Interviewer: What surface does the binder cover on its target, a bacterial YopX domain protein?

Designer: A helix and neighbouring strands bearing aromatic side chains, bordered by charged and polar loops. Every structure and binding change here is a computer prediction rather than an observation.

Interviewer: The target is: MSNVSMRNILWTLGRKKYKTYDDFIVAVTDYNNYICREPGLTNSWNPDEEISQQSILVVYEAGWKDEDATISLEIGEDDRALTMGRFLFSLNNTTYDFFKDADCCFFEGLELVNGNKYELWTGS

The starting minibinder, our initial template, is: RRSRFANRTRLAGVEFSLSYVARSIERAKEYGDLEAVLAEMSPKERKAFLAFLRKYFPELLRQ

Computed backbone of the complex, before any changes:
């Protein structure tokens, strides 16, 4: 449990693809600022924060779908730093079709499995 | 099936998942779904969520 990062970053996958990084960053920033404007909810969204020194492999198994559905997705570029914003932009756009009709589509963080491999957590 | 771990928060002493609170606010704000959101909650949850909205998101309780 202690290996789960980005747990307090609020975002719903499957709602919209974004044409530009800047438009995506505005949308996520506005979403987190609005929900976390009161002291009971900590706003941890910082799109420039480095989350990895290299690309990461994101895996996900959707137990809530009728069939064994999985994601295996490389995000970022080899040996280049990956920021929180670039990670979420790529995740959002590449997983749009996977999550667009799903109940279990709320981003709930990344669990480090090993090396550069992370498991995506989602909730409903 | 892998275990899901949801962050929890308390609203007026009642525990909610953080994701459910965020999605419920989103539904009320962007889709006008506040009545449907409240109908999904238990009476205790509904009271707590409304108290939370009255304090921090009064615009969502339009009159």
């Amino acid at each position: 449990m202690s290996n789960v990062s980005m747990r307090n970053i609020l975002w719903t996958l499957g709602r919209k693809k974004y044409k530009t990084y800047d438009d995506f960053i505005v949308a996520v920033t506005d979403y987190n600022n609005y929900i976390c404007r009161e002291p009971g909810l900590t706003n941890s969204w910082n799109p420039d924060e480095e989350i990895s020194q290299q690309s990461i492999l994101v895996v996900y198994e959707a137990g809530w779908k009728d069939e064994d559905a999985t994601i295996s997705l490389e995000i970022g570029e080899d040996d280049r730093a990956l920021t929180m914003g670039r990670f979420l932009f790529s995740l959002n756009n590449t997983t749009y079709d996977f999550f667009k009709d799903a109940d279990c589509c709320f981003f709930e963080g990344l669990e480090l499995v090993n090396g550069n491999k992370y498991e995506l957590w989602t909730g409903s | 099936r892998r275990s899901r771990f949801a962050n929890r928060t308390r609203l007026a002493g009642v525990e909610f998942s953080l994701s459910y609170v965020a999605r419920s606010i989103e539904r009320a704000k962007e889709y006008g779904d506040l009545e449907a959101v409240l109908a999904e909650m238990s009476p205790k949850e509904r009271k707590a969520f409304l108290a939370f909205l009255r304090k921090y998101f009064p615009e969502l309780l339009r009159q």

What does T9->V/K29->R do?

Designer: It comes out far ahead in the prediction and becomes the template. In the binder's strand, threonine only grazes target L41, whereas the nonpolar valine packs against it. In helix 1, arginine keeps lysine's packing on target Y34 and adds a salt bridge to D30. Either change could be responsible.

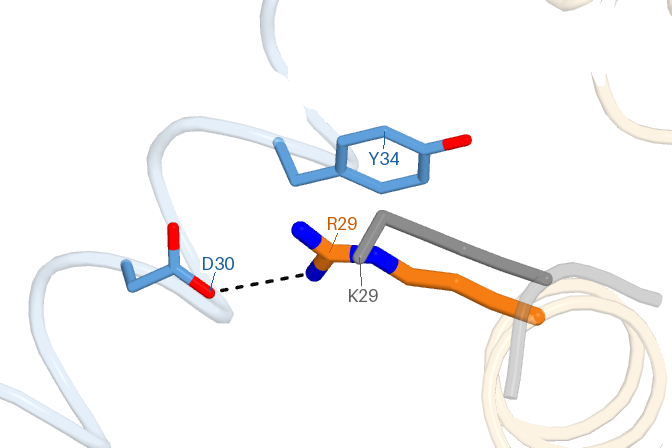
K29->R beside target D30 and Y34, with the old side chain gray, the new orange and target residues blue. Here and below, any dashes link polar atoms that lie close in one sampled model; the text follows the consensus of the predictions, so the two can differ.

Interviewer: And L18->Y/R29->D, both in helix 1?

Designer: That mutant ranks far lower. Tyrosine extends leucine's contact with target L10 to N8, L41 and the T42 backbone. Aspartate hydrogen-bonds to target Y34 but loses the D30 bridge. Putting an acid near an acid may outweigh the added contacts, though neither change is isolated.

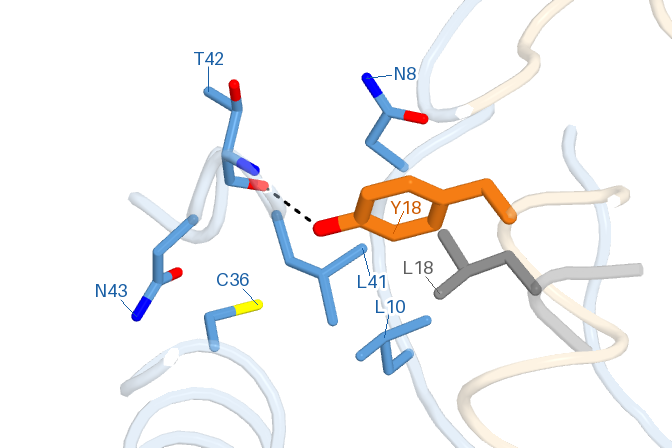
L18->Y near target N8, L10, L41 and T42.

Interviewer: What about V9->E/A22->E?

Designer: It is predicted to be very harmful. The template's V9 rests on target L41, and A22, in helix 1, on target I35 and F106. Both are greasy sites for a charge, and the model finds no reliable placement for the mutant.

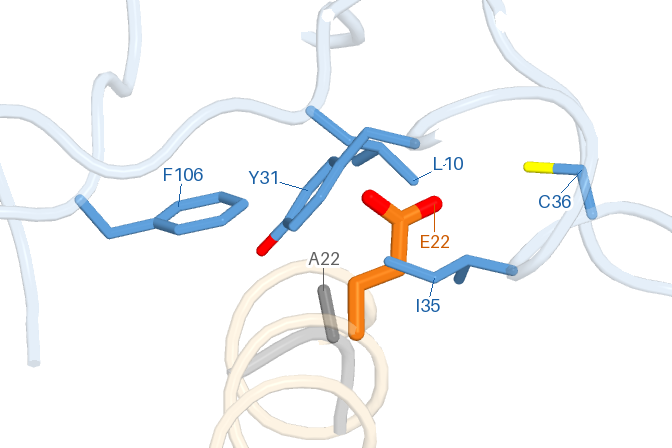
A22->E laid onto the template's pose, near target Y31, I35 and F106.

Interviewer: R1->E, at the binder's tip?

Designer: Harmless in the prediction, with no real gain, so the template stays. Arginine touches target W64 and S124; glutamate shifts to G63 and W64. This end seems to tolerate either charge.

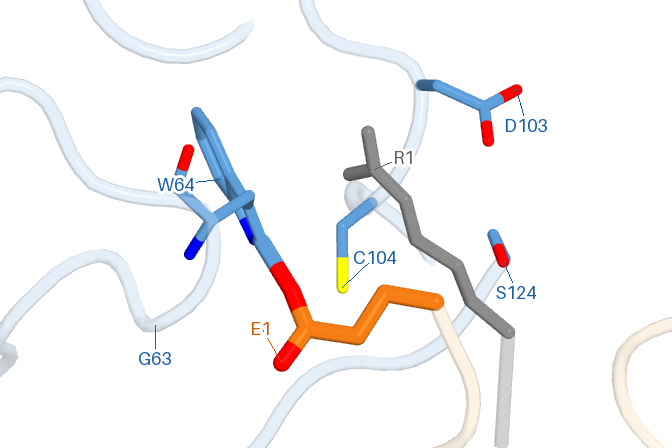
R1->E near target G63, W64 and S124.

Interviewer: How does E26->K fare, in helix 1?

Designer: It ranks much lower. Glutamate hydrogen-bonds to target T12 and Y31 and pairs with R15. Lysine would bring a positive charge to that arginine, which may be why no dependable pose emerges.

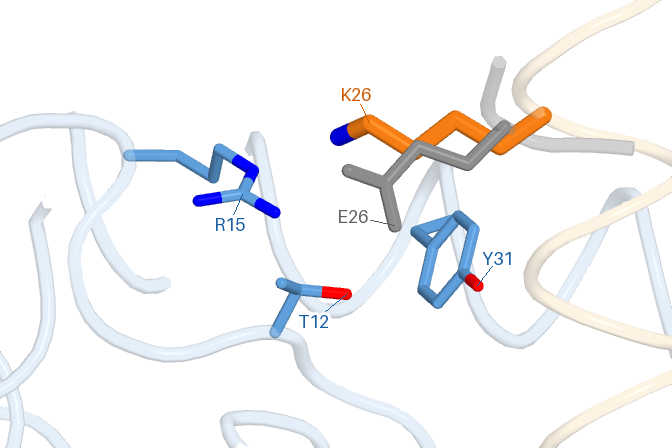
E26->K with target T12, R15 and Y31.

Interviewer: And S3->F/L60->I?

Designer: This mutant falls far behind in the prediction. In the opening loop, serine's hydrogen bond to target E108 disappears, and phenylalanine finds no lasting partner. Position 60, in helix 4, only brushes target Y34 either way. The contacts point toward S3, without proving it.

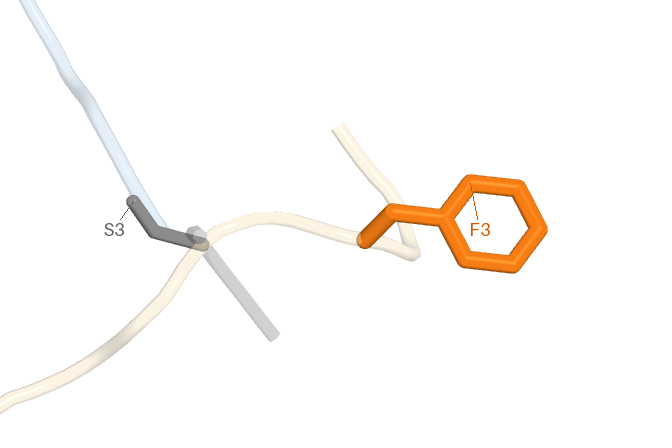
S3->F, with the old binder laid onto the new pose and no target residue close enough to draw.

Interviewer: What happens with F5->L/R29->K?

Designer: The pair is predicted to be strongly harmful. In the opening loop, leucine keeps phenylalanine's packing on target V4 and W121, but loses S2 and the backbone hydrogen bond to R7. Lysine stays on target Y34 without bridging to D30. Either loss could matter.

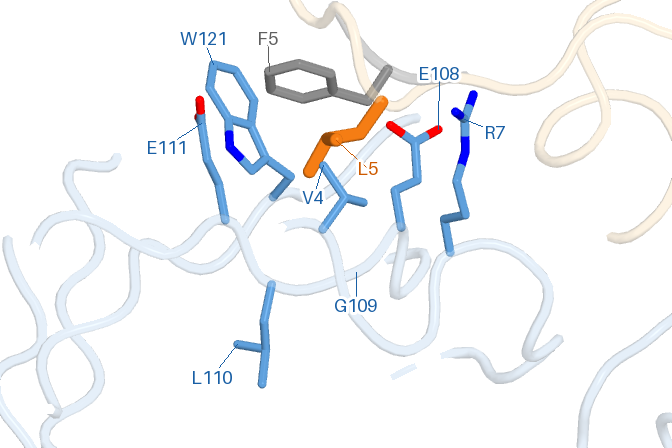
F5->L near target V4, R7 and W121.

Interviewer: A22->E alone?

Designer: It too ranks far lower, again without a trustworthy pose, so this change suffices to do the damage. Alanine fits against target I35 and F106, where glutamate is probably too large and too polar.

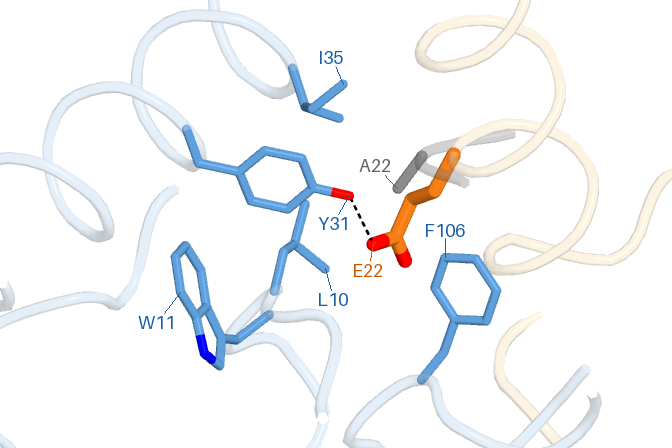
A22->E among target L10, Y31, I35 and F106.

Interviewer: And E26->A?

Designer: That comes out far behind in the prediction. Alanine still touches target Y31 but forfeits the T12 and Y31 hydrogen bonds and the R15 bridge. Since even a neutral replacement suffers, glutamate's polar network itself appears valuable.

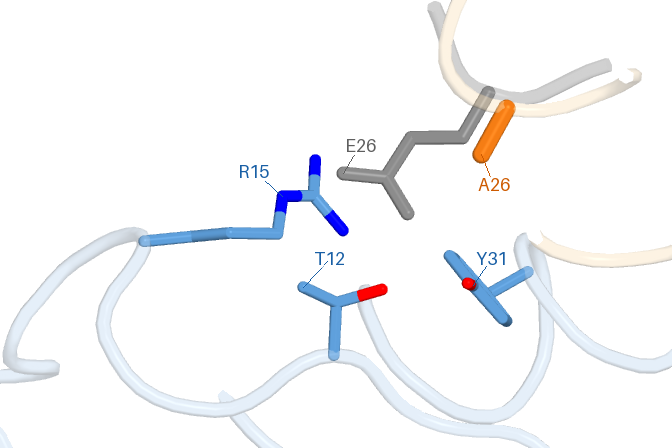
E26->A with target T12, R15 and Y31.

Interviewer: What of R23->M/F57->M?

Designer: It ranks higher, and both changes enter the template. In helix 1, arginine's bonds to target D103 give way to methionine packing on F106 and S124. In the loop after helix 3, methionine keeps phenylalanine's contacts with target Y34 and I35, though not R37, while binder E59 and L60 settle against Y34. Flexible nonpolar chains may fit these aromatic surfaces well, but the credit cannot be divided.

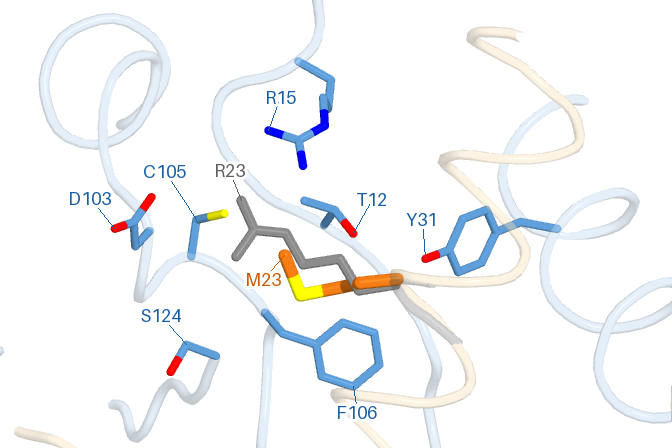
R23->M near target D103, F106 and S124.

Interviewer: S3->N/N7->H, in the opening loop?

Designer: The ranking hardly moves, and the template stands. Asparagine preserves serine's hydrogen bond to target E108 and adds packing on W121. Histidine still hydrogen-bonds to target R7, but only packs against N8, where N7 had a hydrogen bond. These polar substitutes seem adequate.

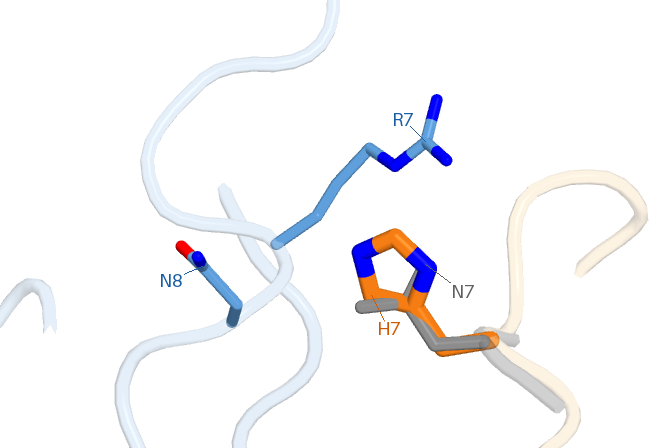
N7->H beside target R7 and N8.

Interviewer: And F52->S, in helix 3?

Designer: It is predicted to be helpful and is carried forward. Phenylalanine leans on target E38, whereas serine hydrogen-bonds to it, and a hydroxyl plausibly suits a carboxylate better than a ring does. Binder A22 and M57 also gain packing on target I35 and R37 respectively, although binder Y56 loses its backbone bond to R37.

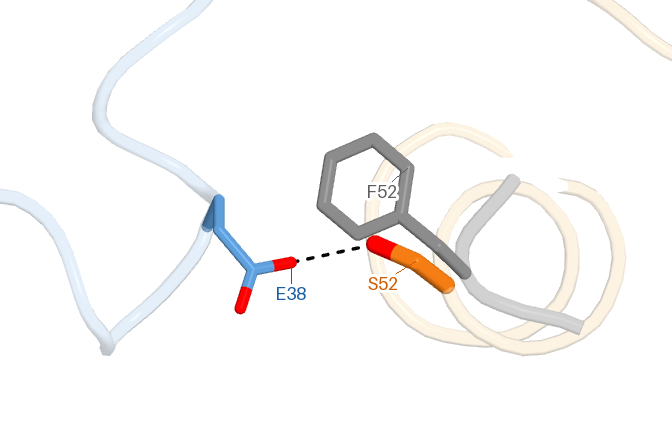
F52->S beside target E38.

Interviewer: How about R4->N/F5->Y?

Designer: Harmless in the prediction, but no improvement, so neither is kept. Both loop positions lose their packing on target W121, while tyrosine retains the backbone bond to target R7. That packing appears dispensable here.

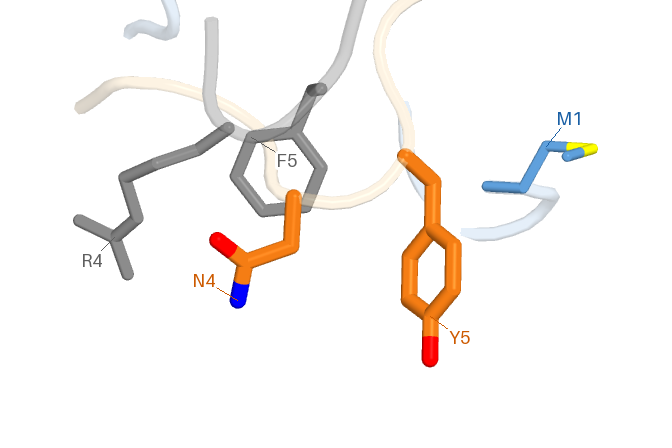
R4->N/F5->Y near target M1, with the old binder laid onto the new pose.

Interviewer: And F5->L/Y56->K?

Designer: This one ranks lower. Leucine stays on target W121 but again drops the R7 backbone bond. In helix 3, tyrosine lies across target R37, E38 and P39; lysine packs only on P39, with a backbone bond to R37. Both F5->L mutants fall behind in the prediction, but each carries another change.

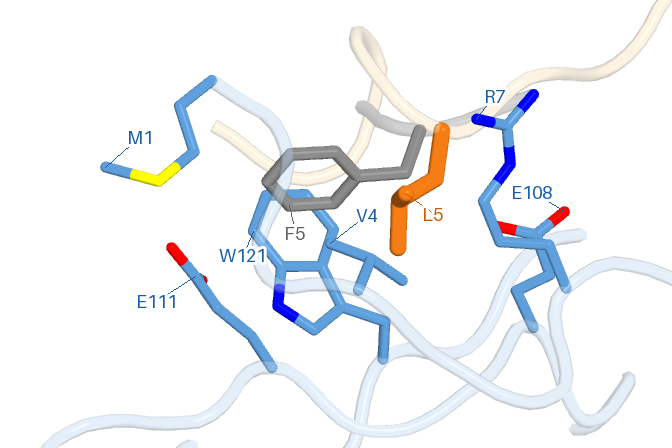
F5->L near target V4, R7 and W121.

Interviewer: What does M57->W/E59->G do?

Designer: It ranks about level, leaving the template as it is. Tryptophan keeps methionine's contacts with target Y34, I35 and R37, adding E38 and a hydrogen bond to the Y34 backbone. In helix 4, glycine gives up glutamate's bonds to target Y34 and R37, and binder S52 loses its bond to target E38. Gains and losses may cancel.

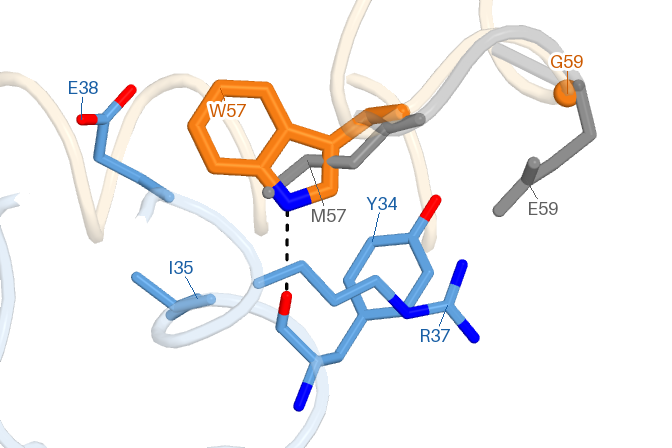
M57->W/E59->G with target Y34, I35, R37 and E38.

Interviewer: And S52->A/M57->I?

Designer: It comes out far behind in the prediction. Alanine cannot hydrogen-bond to target E38, and branched isoleucine trades target I35 for E38. The previous mutant loses the serine bond without ranking lower, so leaving I35 may matter, though the changes are not separated.

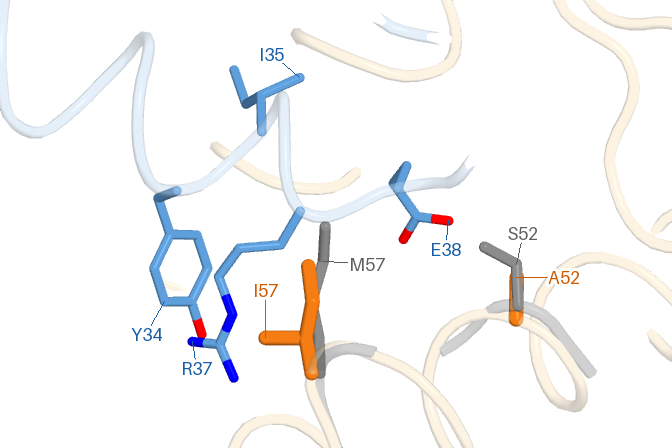
S52->A/M57->I with target Y34, I35, R37 and E38.

Interviewer: Which design is best overall?

Designer: The template carrying T9->V/R23->M/K29->R/F52->S/F57->M, which ranks far above the start and has a confidently modelled interface.

Its sequence is: RRSRFANRVRLAGVEFSLSYVAMSIERAREYGDLEAVLAEMSPKERKAFLASLRKYMPELLRQ

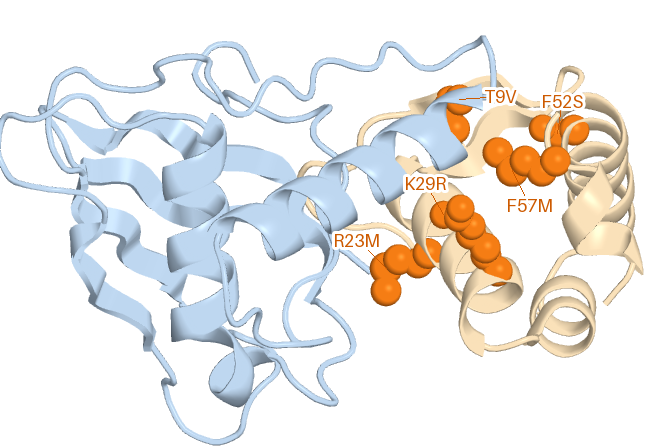
The final complex, with the target pale blue, the binder pale orange and side chains differing from the start as orange spheres.

Interviewer: So what does this target want from a binder?

Designer: The predictions most clearly favor alanine at binder position 22, against target I35 and F106, and glutamate at 26, facing target T12, R15 and Y31. They also prefer serine to phenylalanine at 52, beside target E38.

Paired changes suggest, less firmly, valine at 9 on target L41, methionine at 23 on F106, arginine at 29 by D30, and a side chain at 57 that covers both Y34 and I35. They also lean toward a small polar residue at 3 and aromatics at 5 and 56. They disfavor a bulky charge at 22, losing or reversing the charge at 26, and probably an acid at 29.